The binder covers a mostly helical surface of an HTH domain-containing protein from Butyrivibrio, where leucines, alanines and a phenylalanine form a nonpolar patch bordered by asparagines and charged side chains.

Target sequence: MMIRSTDKAARLLCINEYLNTGKNINLQSLADDFGVSKRTIQRDMDEIKAFYANEIVREGKYRNVYFDKRTNSYRLD

Starting sequence of the 70-residue minibinder: SIEEEIRRVAREALRALDEGDAASIREAIRALQEVLERMPPGSSEEVRSNLRLLVYLLEEALEEAEEEEE

The binder meets this surface mainly through its third helix, which holds every edited position from 46 to 60, while positions 14, 17 and 18 lie on its first helix. All structures and outcomes here are computed predictions, with nothing measured in a laboratory. Each variant is compared with the parent sequence, the best design so far, and its edits are carried forward only if it comes out ahead.

## Variant 1

E46->D/L54->M shortens a glutamate that rests on target N20, near the like charge of target E17, and replaces a leucine touching target L13. The variant comes out behind in the prediction. Both new residues keep these neighbors, and binder S49 gains a hydrogen bond to target N20, so the contacts do not explain the setback.

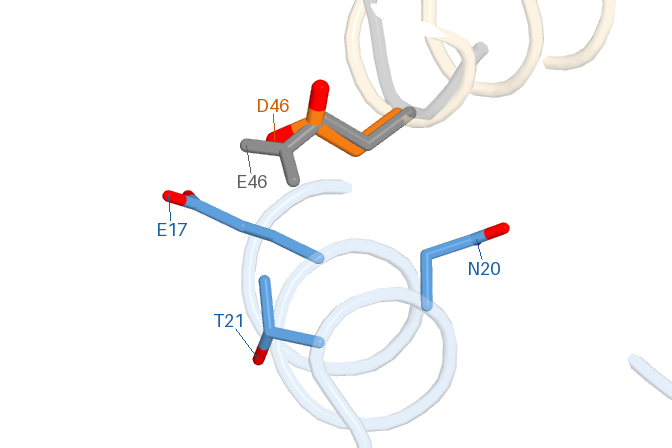
E46->D beside target E17, N20 and T21, with the old side chain gray, the new one orange and target residues blue. In every panel, a dashed line is a polar contact in that particular model; a bond that most other predictions lack is treated as absent in the text.

## Variant 2

L14->Y/N50->W replaces a leucine that touches target A9 and makes a backbone hydrogen bond to target T6, and an asparagine hydrogen-bonded to target N16 and the target L13 backbone. The prediction puts it far behind. No reliable docking emerges, perhaps because the rings are too bulky, though either edit could be responsible.

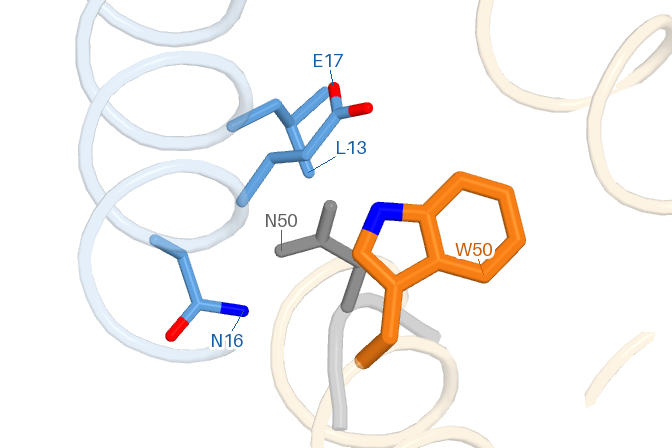
N50->W with target L13, N16 and E17.

## Variant 3

L53->M/E59->Q changes the leucine nestled among target L12, L13, N16 and F51, and the glutamate salt-bridged to target R58. This pair falls far behind in the prediction. Binder M53 also reaches target I48, but Q59 only grazes its former partner, and binder N50 and Y56 lose contacts. The missing charge pair, a shifted helix or both may be to blame.

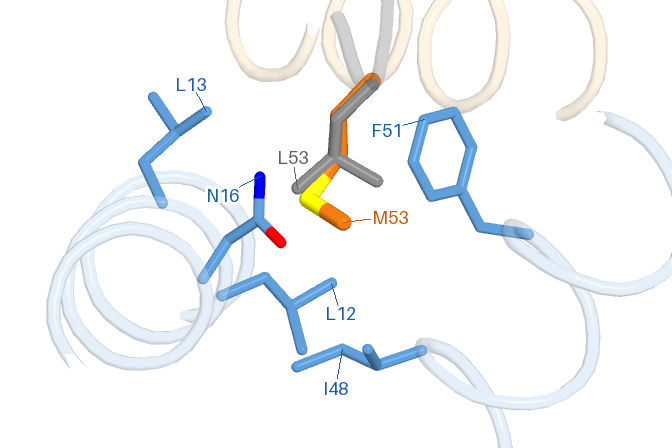
L53->M among target L12, L13, N16, I48 and F51.

## Variant 4

In L54->Y/Y56->D, the old leucine touches target L13, and the old tyrosine lies against target A50, F51 and N54. The computed result is far behind, with no dependable placement of the binder. Aspartate probably covers a nonpolar surface poorly, and the new tyrosine may crowd its neighbors.

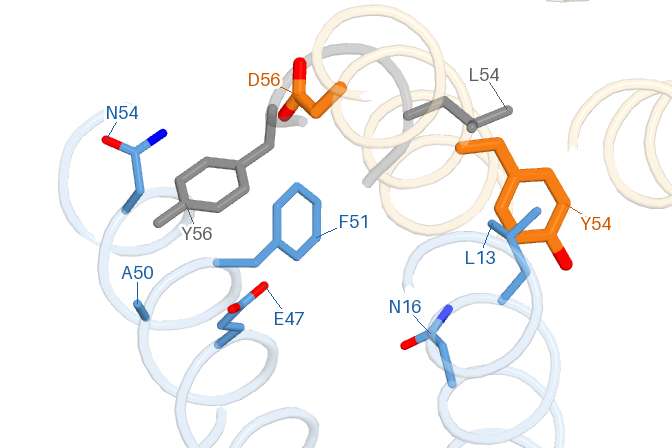
L54->Y/Y56->D with target L13, A50, F51 and N54.

## Variant 5

N50->Q/R52->K lengthens the amide bonded to target L13 and N16, and replaces an arginine lying across target F51, E55 and E59. The prediction is about level, and the parent sequence stays. Glutamine preserves the hydrogen bonds, while lysine touches target F51 and forms salt bridges with both glutamates. Keeping each side chain's chemistry appears to suffice here.

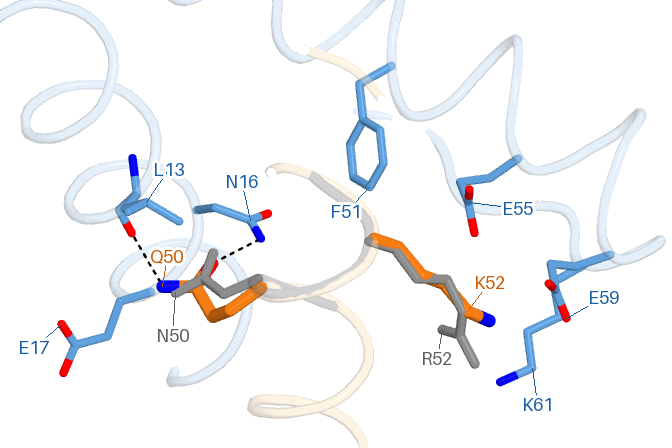
N50->Q/R52->K with target L13, N16, F51, E55 and E59.

## Variant 6

S49->Q/N50->V alters a serine hydrogen-bonded to target N16 and Y52, and the asparagine bonded to target L13 and N16. It lands far behind in the prediction, and the binder's position becomes uncertain. Valine's side chain cannot form hydrogen bonds, and glutamine may be too long to stand in for serine.

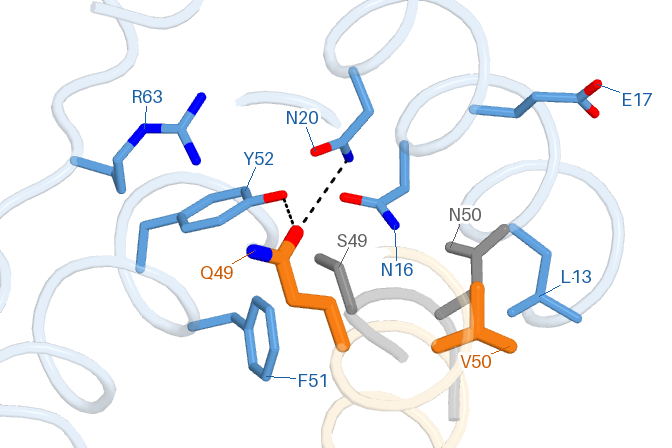
S49->Q/N50->V near target L13, N16 and Y52.

## Variant 7

E46->T/E60->K replaces two glutamates, the first on target N20 and near target E17, the second near target E47. The variant comes out ahead in the prediction and becomes the parent sequence. Threonine rests against target E17 and N20, while lysine finds no lasting partner in this model. Relief of like-charge repulsion is a plausible reason, although neither edit is tested alone.

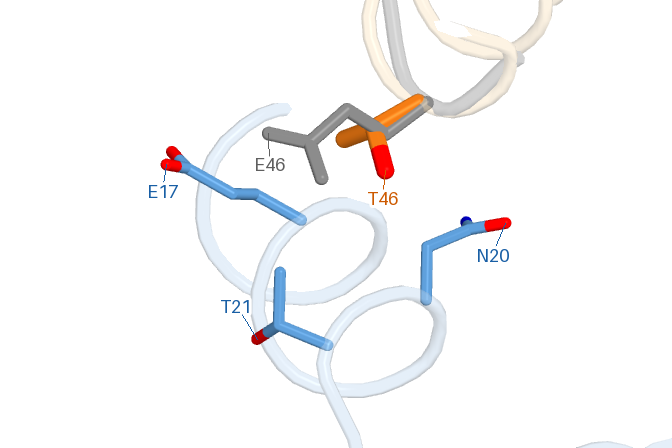
E46->T beside target E17, N20 and T21.

## Variant 8

D18->Y/L53->G changes an aspartate that pairs with target R4 and touches target T6, along with the leucine amid target L12, L13, N16 and F51. In the prediction it trails far behind. No trustworthy complex forms, plausibly because glycine leaves the nonpolar patch unfilled, though the lost salt bridge may contribute.

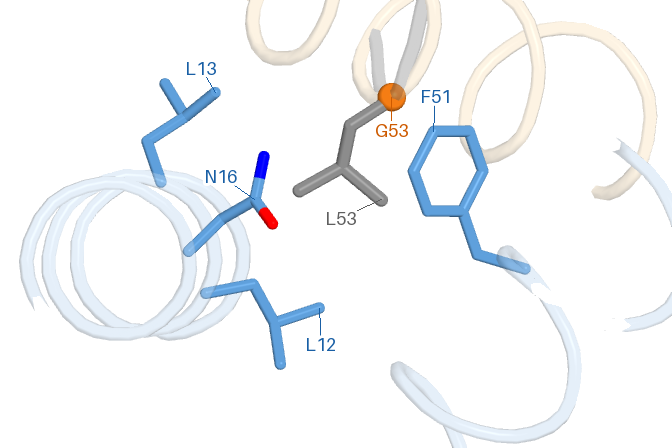
L53->G laid onto the earlier design's pose, with target L12, L13, N16 and F51.

## Variant 9

L53->N/L54->V edits both leucines that meet target L13, the first also touching target L12, N16 and F51. The prediction leaves it far behind and cannot place the binder reliably. Asparagine is close to leucine in size, but burying its amide is probably costly, and valine has less reach.

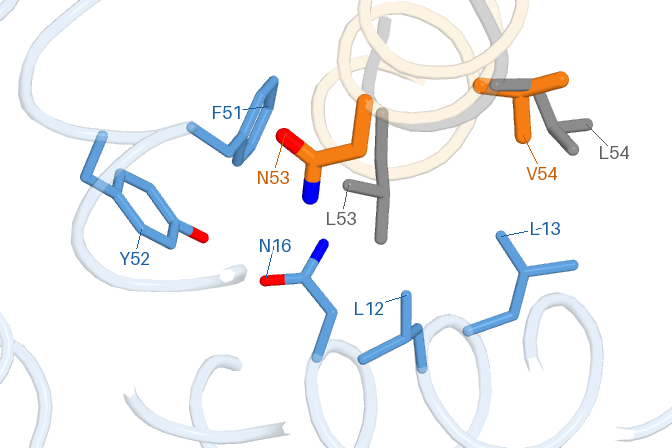
L53->N/L54->V laid onto the earlier design's pose, with target L12, L13, N16 and F51.

## Variant 10

L17->M/R52->L replaces a leucine grazing target S5 and A9, and the arginine on target F51 and E55, now salt-bridged to target E59. This variant finishes behind in the prediction. Methionine settles against target A9, but the new leucine keeps only target F51. Losing a positive charge beside the glutamates likely outweighs any added packing.

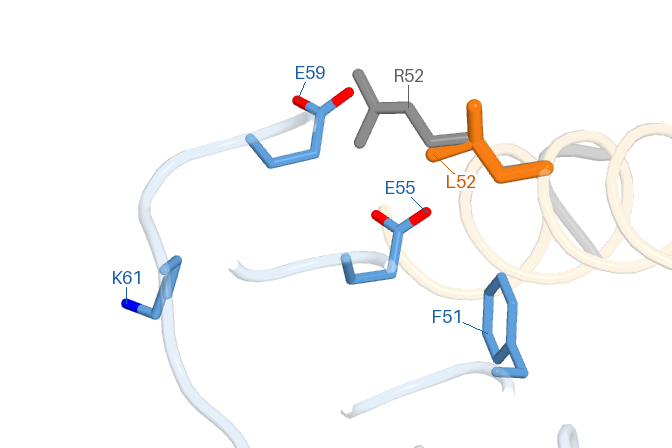
R52->L with target F51, E55, E59 and K61.

## Variant 11

With S49->K/L57->N, the edits fall on the serine bonded to target N16 and Y52 and the leucine covering target A9 and L12. The predicted outcome is far behind, without a settled docking. Lysine may not fit the serine's space, and asparagine is likely a poor match for nonpolar neighbors.

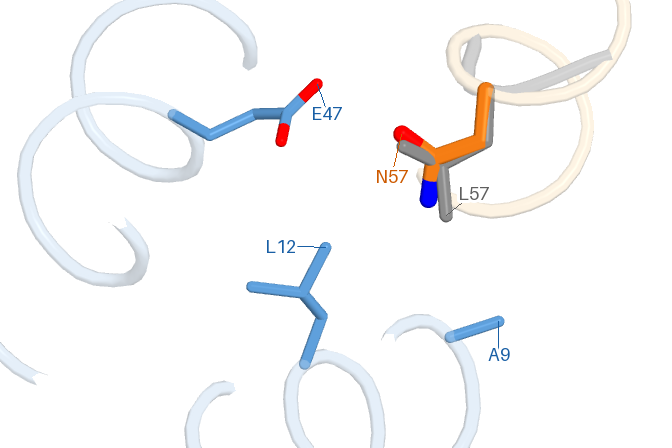
L57->N laid onto the earlier design's pose, with target A9, L12 and E47.

## Variant 12

L17->H/L57->W puts rings in place of the leucine brushing target S5 and A9 and the leucine on target A9 and L12. It comes out far behind in the prediction. Histidine makes no consistent contact, while tryptophan keeps both partners. Binder N50 loses its bond to the target backbone, suggesting that added bulk displaces the helix.

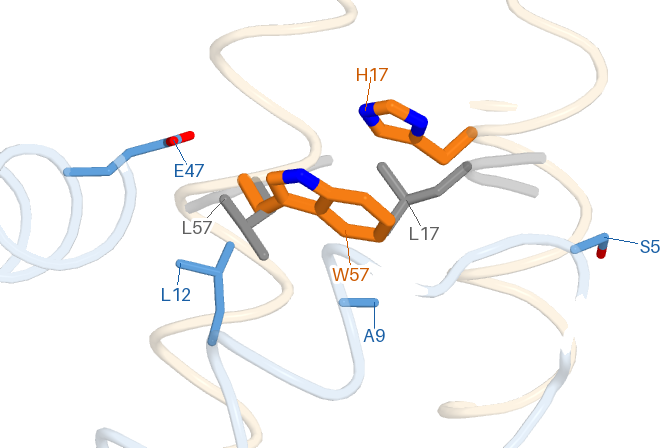
L17->H/L57->W with target S5, A9 and L12.

## Variant 13

L53->F/E59->Q changes the leucine among target L12, L13, N16 and F51, and the glutamate paired with target R58. The prediction places it far behind. Phenylalanine trades target L13 for I48, glutamine loses touch with the target, and binder N50 loses its backbone partner. The ring may fit poorly, but its effect cannot be separated from the broken salt bridge.

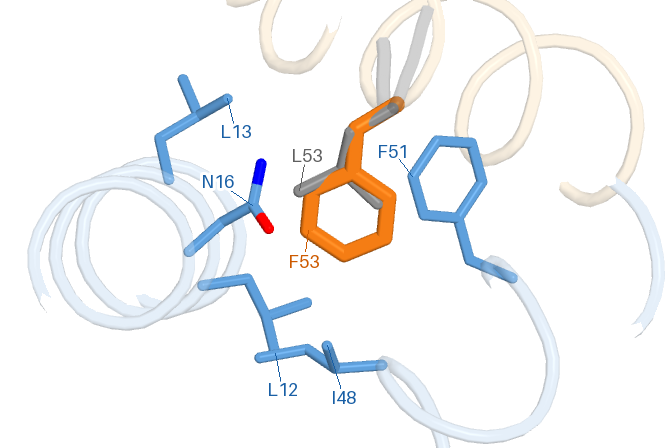
L53->F among target L12, L13, N16, I48 and F51.

## Variant 14

S49->G/L54->F removes the hydroxyl bonded to target N16 and Y52 and enlarges the leucine on target L13. The pair ends up far behind in the prediction. Glycine merely brushes target F51, phenylalanine stays on target L13, and binder T46, N50 and Y56 lose contacts. Missing hydrogen bonds, a more flexible helix or crowding could each contribute.

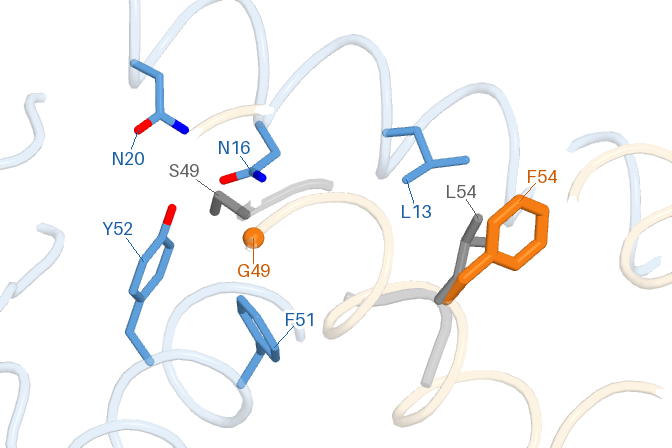
S49->G/L54->F with target L13, N16, F51 and Y52.

## Variant 15

D18->E/E70->Q lengthens the aspartate that pairs with target R4 and touches target T6, and neutralizes the binder's last side chain, which has no regular target contact. The prediction puts it ahead, and both edits join the parent sequence. Binder E18 only skims target T6, without the salt bridge, and binder Q70 remains free. These contacts leave the gain unexplained.

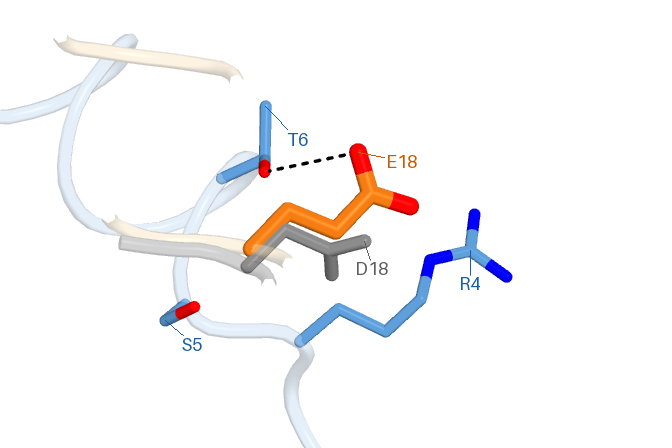
D18->E beside target R4, S5 and T6.

## Variant 16

L54->A/Y56->M trims the leucine on target L13 and replaces the tyrosine spanning target A50, F51 and N54. It drops far behind in the prediction. Alanine hardly reaches target L13, and methionine retains only target F51, so thinner coverage of the patch is the likely cause.

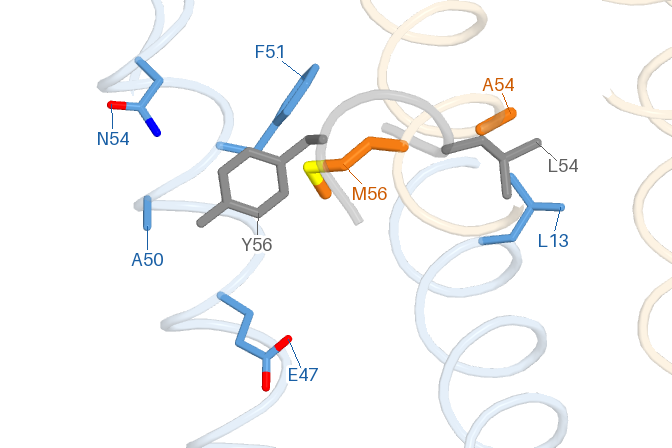
L54->A/Y56->M with target L13, A50, F51 and N54.

## Variant 17

R52->G/Y56->A cuts back two residues on target F51, an arginine also touching target E55 and E59 and a tyrosine also touching target A50 and N54. The computed outcome is far behind. Only the contacts with target F51 survive, faintly for glycine, which probably leaves too little holding this target helix.

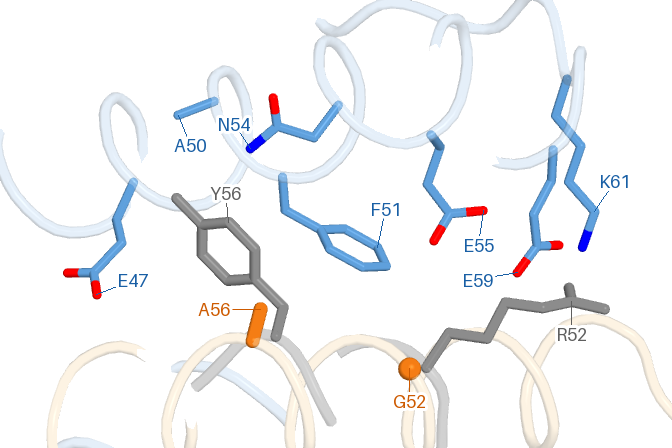
R52->G/Y56->A with target A50, F51, N54, E55 and E59.

## Variant 18

Y56->I/K60->I replaces the tyrosine on target A50, F51 and N54, and a lysine that now forms a salt bridge with target E47. The variant is far behind in the prediction, with no convincing arrangement of the complex. Isoleucine offers neither a broad ring nor a charge, and either loss may matter.

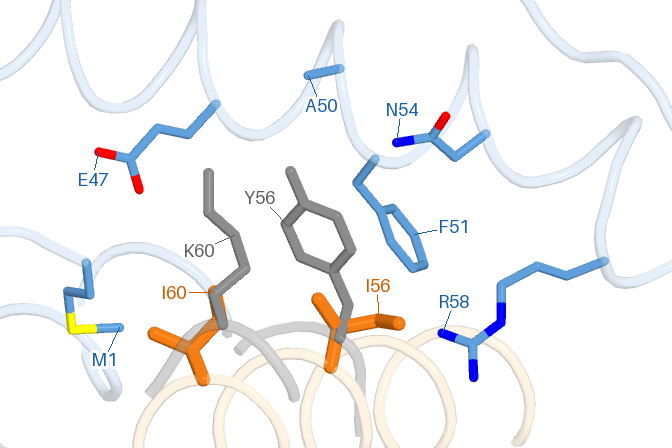
Y56->I/K60->I with target E47, A50, F51 and N54.

## The resulting design

The best design overall is variant 15, which carries D18->E/E46->T/E60->K/E70->Q and comes out ahead of the start, with a confidently predicted interface.

Final sequence: SIEEEIRRVAREALRALEEGDAASIREAIRALQEVLERMPPGSSETVRSNLRLLVYLLEKALEEAEEEEQ

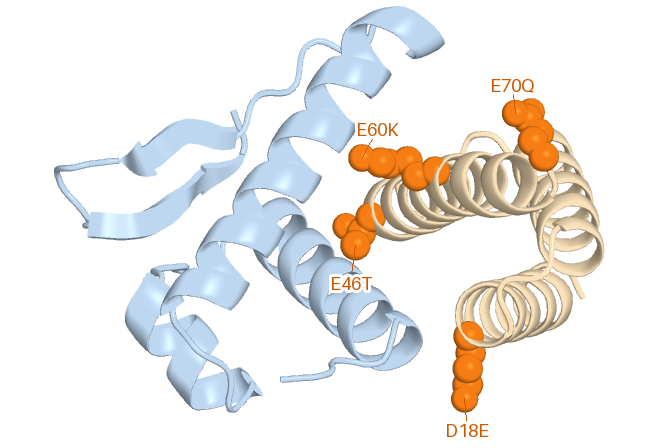
The whole final complex, with the target pale blue, the binder pale orange and side chains that differ from the start as orange spheres.

The predictions favor a binder helix that lays L53, L54 and L57 over the patch formed by target A9, L12, L13 and F51, with binder Y56 across target A50, F51 and N54. Beside this core, they favor a small hydroxyl at binder position 49, bonded to target N16 and Y52, and an amide at 50, bonded to target N16 and the L13 backbone.

At the rim, the favored pattern complements the target's charges: arginine or lysine at binder position 52 near target E55 and E59, glutamate at 59 facing target R58, lysine at 60 facing target E47, and neutral threonine at 46 beside target E17. The predictions disfavor acids facing acids, loss of the hydrogen-bonding side chains, and core replacements that are smaller, bulkier or more polar. Because every edit is tested in a pair, each single-position preference remains an inference.